Q: How does a small protein grip a helical surface where hydrophobic side chains lie among charged and polar ones, many of them glutamates? The target is an RNA polymerase sigma-70 region 2 domain-containing protein from Bacillota.

Target sequence: MEFVSKAKRGDIKAFEYLINLEKDKLYRLAFTYVKNEEDALEIFQETVTKALEKISGLKNEQYFSTWITKILINTSMDHLNVKKIKTLG

Starting minibinder, 65 residues: PYSKADTVSAKVRVLEIWIEIYVERGLPAEDIIAIVDRHIDSDPTLSGYREYFARLARRLAREAQ

Predicted complex (target, then binder):
Amino acid sequence: MEFVSKAKRGDIKAFEYLINLEKDKLYRLAFTYVKNEEDALEIFQETVTKALEKISGLKNEQYFSTWITKILINTSMDHLNVKKIKTLG
Amino acid sequence: PYSKADTVSAKVRVLEIWIEIYVERGLPAEDIIAIVDRHIDSDPTLSGYREYFARLARRLAREAQ
Repeated sequence: MEFVSKAKRGDIKAFEYLINLEKDKLYRLAFTYVKNEEDALEIFQETVTKALEKISGLKNEQYFSTWITKILINTSMDHLNVKKIKTLG
Repeated sequence: PYSKADTVSAKVRVLEIWIEIYVERGLPAEDIIAIVDRHIDSDPTLSGYREYFARLARRLAREAQ
């Protein structure tokens, strides 16, 4: 059964299963960028929310892992940019 | 295609995952609960889950020993 196809059609349990498969990689990557647990959790939550919004547009389903990783990296970079702007004030 | 309830479900699953990771790392349950509570303070859609996560953290930490 293809979980990515199910998640694209709104099957929340299929989506959650896919997130669980990626959890260790995404956790370690978020922590690499921000180096504290609370910010890493915030980044992971935002990544999941964005993925829910965008997964219906994922055309090539075999790229799910790369695709969600890119969302996480972009989210992490946005988080760092917000901190940088605040410290210039 | 996801509802507001689906979004909350996914956020709950993320916190469950985070609790599991923290238990695997050996954090005491009360430290895990403090982290989760601070996150819930910033996201009111999760406010009704506070006791659920506290009980989950305690159960998983006990089971890991």

A: It has to cover nonpolar surface without stranding polar groups away from water. All structures and binding outcomes here are computed estimates, and none has been measured. Each mutant is made from and compared with the working design, the best so far.

Q: Suppose someone swaps in R13K/L46R. Is that an upgrade for binding?

A: No, the prediction is more of a wash. On helix 1, K13 still touches the target's E16 but loses arginine's hydrogen bond to N20. On helix 3, R46 gains a hydrogen bond to target Q45 while the binder's K11 backbone loses one. The changes may cancel, and the starting design stays.

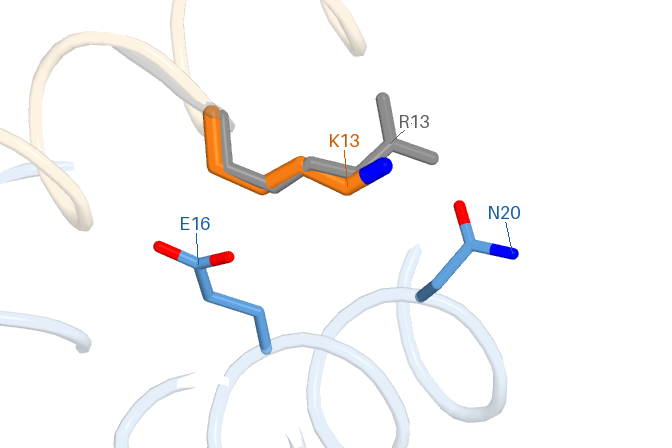
R13K beside target E16 and N20, with the old side chain gray, the new one orange and target residues blue. Dashes in these pictures mark polar contacts in a single prediction; a bond that most other predictions lack is treated as absent in the text.

Q: Does Y2M/W18M make this a better binder?

A: No, a far worse one in the prediction, with no reliable bound arrangement. In the working design, Y2 in the opening loop hydrogen-bonds to the backbone of target A7 and D11 and nestles against G10, D11, I12 and L52. W18, on helix 1, covers target Y27, A40, L41 and F44. Methionine has neither a ring nor a side-chain donor, so either replacement could be responsible.

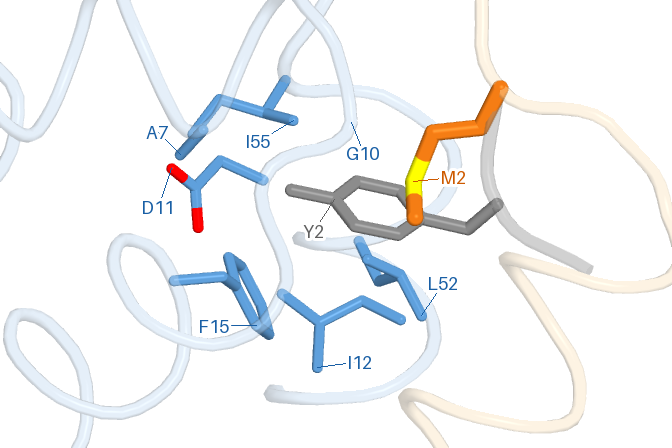
Y2M with target A7, G10, D11, I12 and L52.

Q: Does the R38H mutant lose affinity for the target?

A: Yes, predicted affinity is lost. R38 on helix 2 forms a salt bridge with target E38, whereas histidine only rests against it. Being shorter and mostly neutral, histidine is probably a poorer partner for that carboxylate.

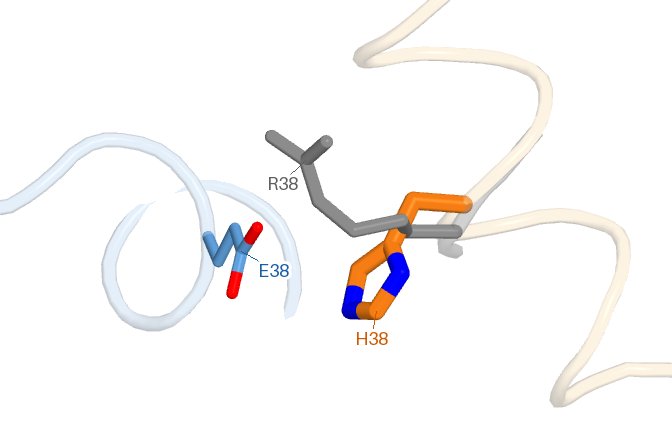
R38H beside target E38.

Q: Predict the consequence of Y22R for target engagement.

A: Probably stronger engagement. The helix 1 tyrosine simply leans on target E37. Arginine keeps that contact, adds a salt bridge and reaches target Y27, so charge pairing is the likely benefit. Nearby, the binder's W18 trades contact with target A40 and F44 for a hydrogen bond to the E37 backbone. Y22R enters the working design.

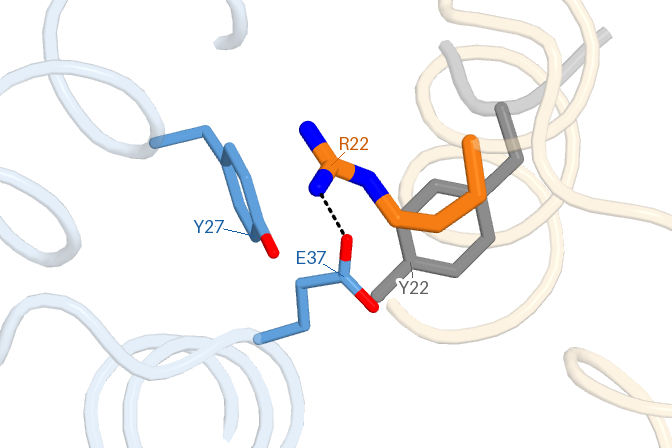
Y22R with target Y27 and E37.

Q: Would swapping in T7F/K11N/V14I be an upgrade?

A: No, a predicted downgrade. Along helix 1, F7 extends from target L52 to T49 and E53, N11 still hydrogen-bonds to target Q45, and I14 meets the same F44, Q45 and V48 as valine. The binder's W18 loses its bond to the target backbone, but the contacts don't single out a culprit.

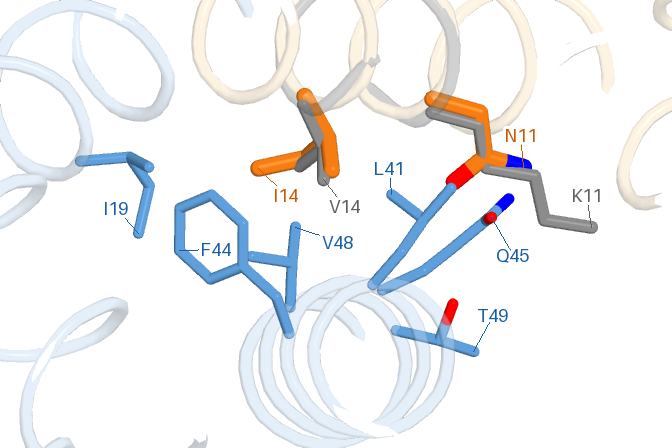
V14I and K11N near target F44, Q45, V48 and T49.

Q: Does L15W/H39F improve the binder?

A: No, it is modelled as far worse. On helix 1, W15 touches target L41 just as leucine does. On helix 2, F39 still lies against the target but cannot make histidine's hydrogen bonds to E42 and Q45. Those lost bonds, tryptophan's bulk or both may be to blame.

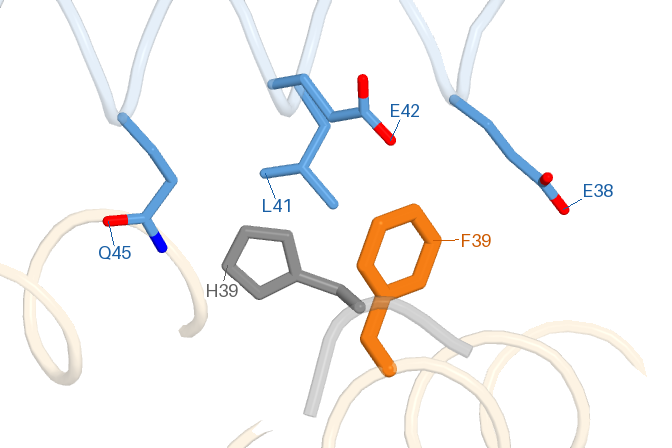
H39F among target E38, L41, E42 and Q45.

Q: Does A10I cost affinity?

A: No, predicted affinity is preserved. This helix 1 alanine offers a backbone hydrogen bond to target E16, while isoleucine packs against F15, E16 and V48. The binder's T7 comes away from target L52, perhaps offsetting the added burial. The working design is unchanged.

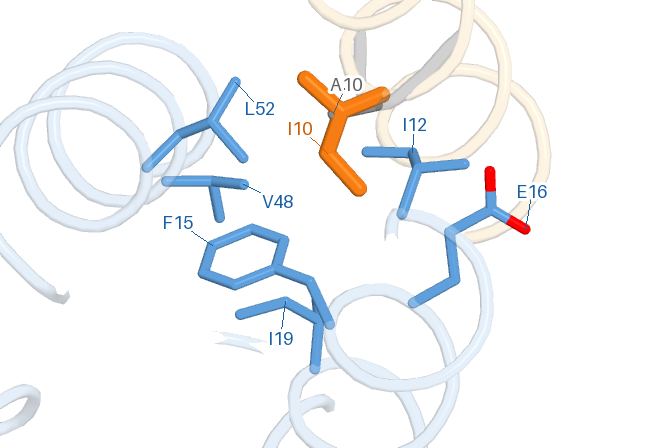
A10I near target F15, E16, V48 and L52.

Q: What should Y2K/V14L do to engagement?

A: It is expected to weaken it greatly, and no convincing complex emerges. Lysine lacks the ring that Y2 lays against target I12 and L52, and leucine may fit poorly where V14 meets target F44, Q45 and V48. Their effects can't be separated.

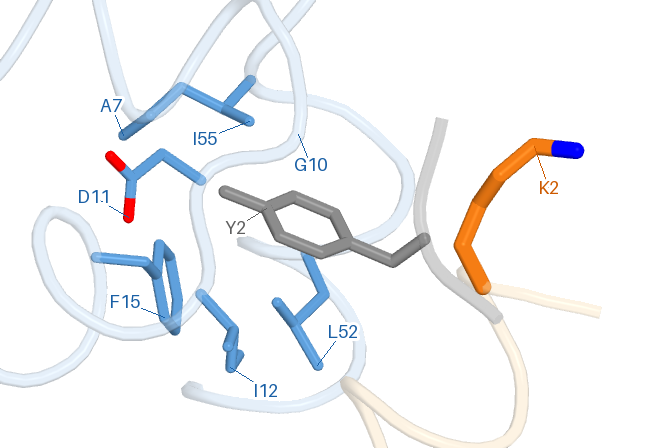
Y2K, laid onto the earlier design's pose, near target A7, D11, I12 and L52.

Q: Suppose Y2R/L46Y goes in. Is that an upgrade?

A: No, a computed downgrade. R2 hydrogen-bonds to the backbone of target L52, abandoning tyrosine's bonds to A7 and D11, and the binder's P1 leaves target G10. Y46 bonds to target Q45, which leucine only grazes, but that apparently doesn't compensate.

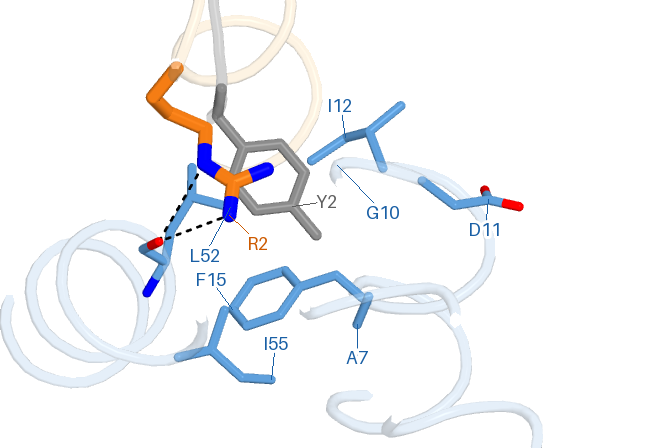
Y2R with target A7, G10, D11 and L52.

Q: Does A10W/V14L make a better binder?

A: No, a far worse one by prediction, with no trustworthy complex. Tryptophan may be too large for alanine's place beside target E16, although isoleucine fits. V14L again alters the side chain facing target F44 and V48, so it too is suspect.

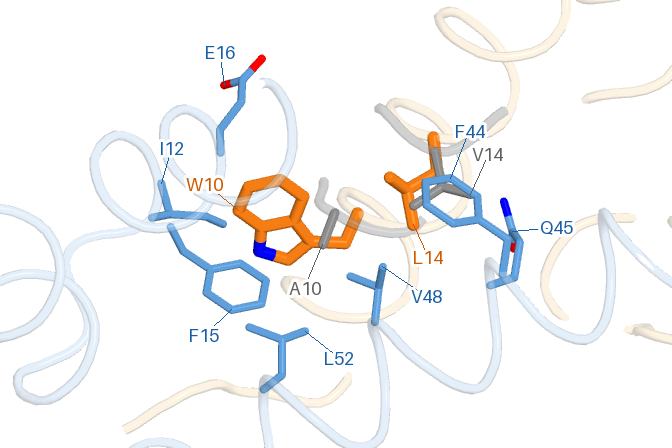
A10W and V14L near target F15, E16, F44 and V48.

Q: Does the Y2H/L15E mutant lose affinity?

A: Yes, a large loss is expected, and the binder's position is uncertain. Histidine probably cannot reach the target backbone as tyrosine's hydroxyl does, and glutamate puts a charge where L15 covers target L41. Either could hurt.

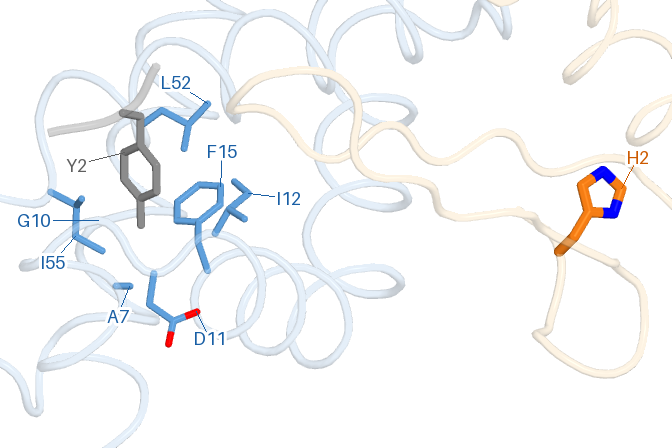
Y2H, laid onto the earlier design's pose, near target A7, D11, I12 and L52.

Q: Predict the consequence of Y2L.

A: Probably weaker engagement. Leucine touches target L52 and E53, giving up both the backbone hydrogen bonds and the packing around G10, D11 and I12. As a lone replacement, it suggests that hydrophobicity is not enough here, and that tyrosine's ring and hydroxyl suit this corner.

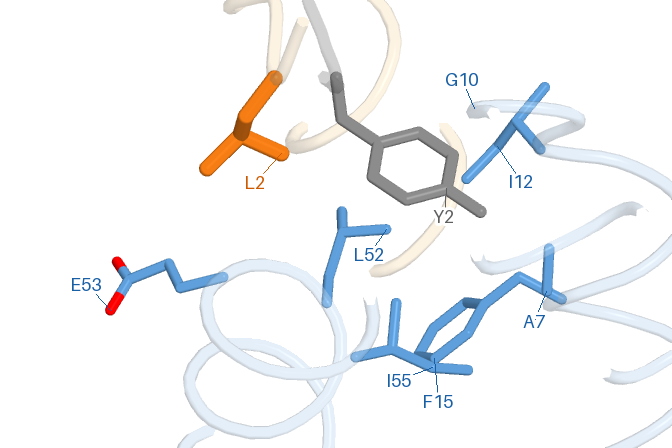
Y2L with target A7, G10, I12, L52 and E53.

Q: Would P1Y/H39E be an upgrade?

A: No, a steep predicted downgrade. Proline's contacts with target R9 and G10 vanish, and Y1 finds no lasting partner. E39 still touches target L41, but drops histidine's hydrogen bonds and brings a negative charge close to E42. Repulsion plausibly contributes.

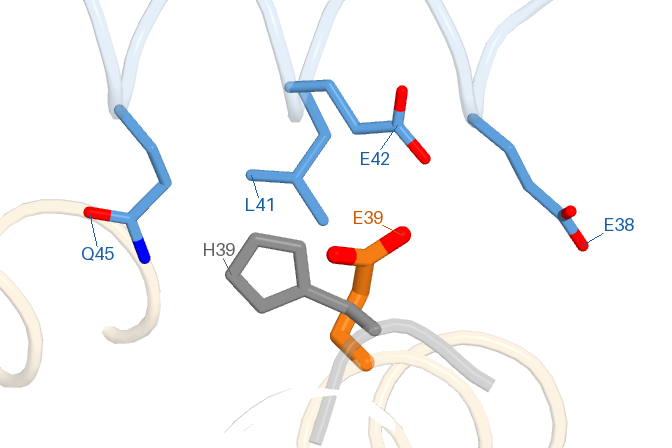
H39E among target E38, L41, E42 and Q45.

Q: Does D6Y/K11Y/V14S make the binder better?

A: No, far worse in the model, with no dependable placement of the binder. In the working design, D6 meets target I12, K11 meets Q45, and V14 sits against F44, Q45 and V48. Small, polar serine may leave that hydrophobic patch poorly covered, though the two bulky tyrosines could also disturb helix 1's fit.

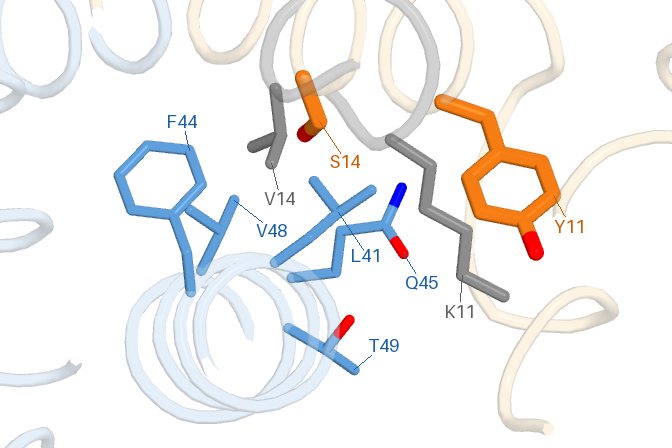
V14S and K11Y near target F44, Q45 and V48.

Q: Does the S42K mutant lose affinity?

A: No, computed affinity is preserved. The helix 2 serine has no consistent partner, and lysine forms a salt bridge with target E42. Such a pair may barely repay the cost of shedding water and ordering a flexible side chain. The working design stays as it is.

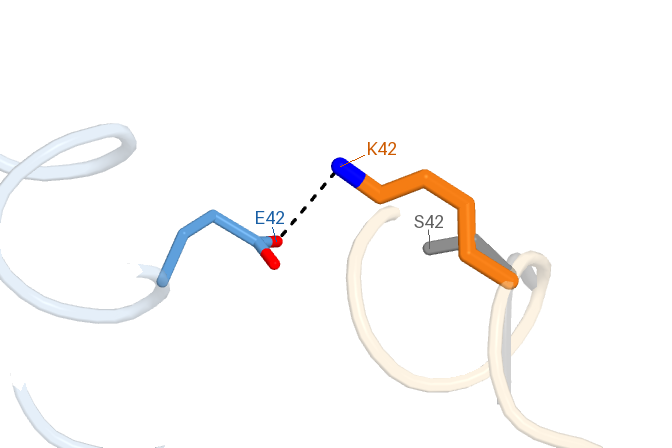
S42K beside target E42.

Q: Predict what I17T/H39F/L46V does to engagement.

A: Probably much weaker engagement. On helix 1, T17 keeps isoleucine's contact with target K23 but loses F44. F39 again forfeits the hydrogen bonds to target E42 and Q45, and V46 loses leucine's faint contact with Q45. Both mutants containing H39F fare badly, which casts suspicion on it without isolating it.

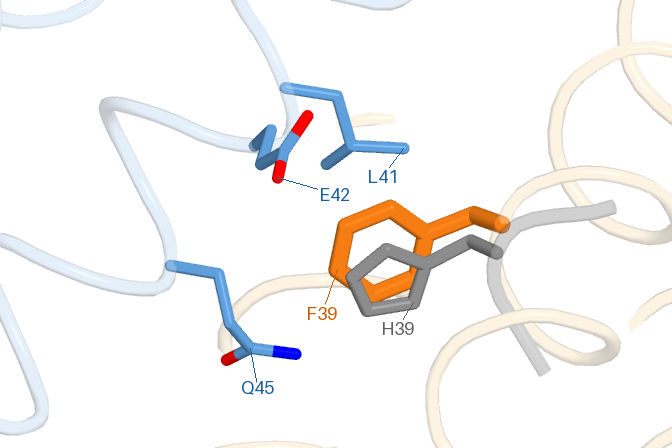
H39F among target L41, E42 and Q45.

Q: Suppose someone swaps in A10I/R13Y/L27M. Is that an upgrade?

A: Yes, a predicted upgrade. I10 spreads across target I12, F15, E16, V48 and L52. Y13 stays against target E16 and loses the bond to N20, but removes a positive charge near K23. In a loop, M27 touches target E37 as leucine does. Added burial and reduced repulsion may both help, though A10I alone makes no clear difference. All three join the working design.

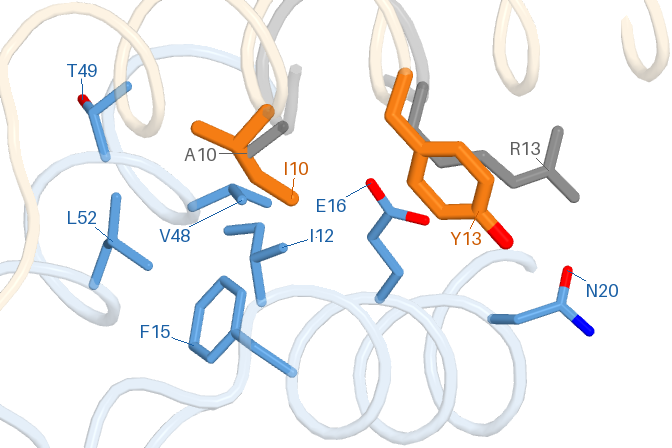
A10I and R13Y near target I12, F15, E16, N20, V48 and L52.

Q: Does I17W/S42K make this a better binder?

A: Yes, it is predicted to. W17 keeps target K23 and F44 and extends over D24 and Y27, while K42 pairs with target E42. The binder's Y13 also gains hydrogen bonds to target N20 and K23. Since S42K alone is a wash in the earlier design, tryptophan's broad ring is the likelier contributor, though it is never tried alone. Both are kept.

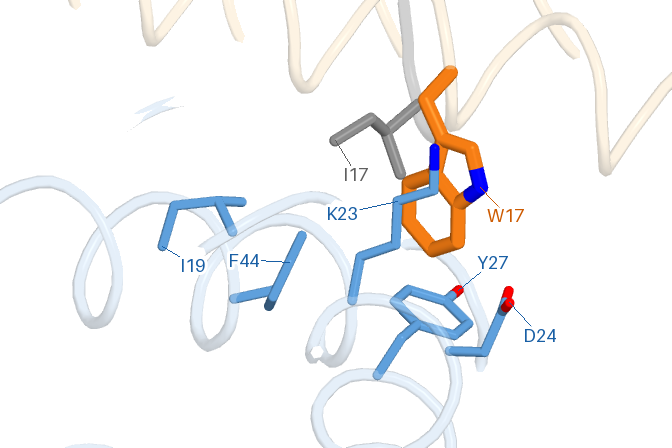
I17W with target K23, D24, Y27 and F44.

Q: Which design ranks highest overall?

A: The one carrying A10I/R13Y/I17W/Y22R/L27M/S42K. It is predicted to bind far better than the start, with a confidently modelled interface.

Final sequence: PYSKADTVSIKVYVLEWWIEIRVERGMPAEDIIAIVDRHIDKDPTLSGYREYFARLARRLAREAQ

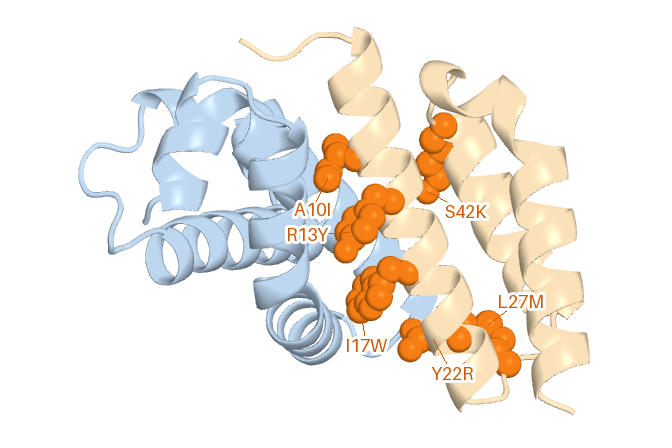
The whole final complex, with the target pale blue, the binder pale orange and side chains that differ from the start as orange spheres.

Q: What does this target want from a binder?

A: The predictions favor tyrosine at binder position 2, bonded to the backbone of target A7 and D11. Along helix 1 they favor a hydrophobic face, with aliphatic I10, V14 and L15 and broad W17 and W18 covering target F15, Y27, L41, F44 and V48, and Y13 hydrogen-bonding beside them. Much of that evidence comes from combined replacements. Opposite target E37, E38 and E42, they favor arginines at 22 and 38 and a hydrogen-bonding histidine at 39, with lysine tolerated at 42. They argue against replacing Y2 or giving up the R38 salt bridge and, less certainly, against reshaping V14, crowding position 10, shrinking 17 or 18, removing H39's hydrogen bonds, or putting glutamate at 15 or 39.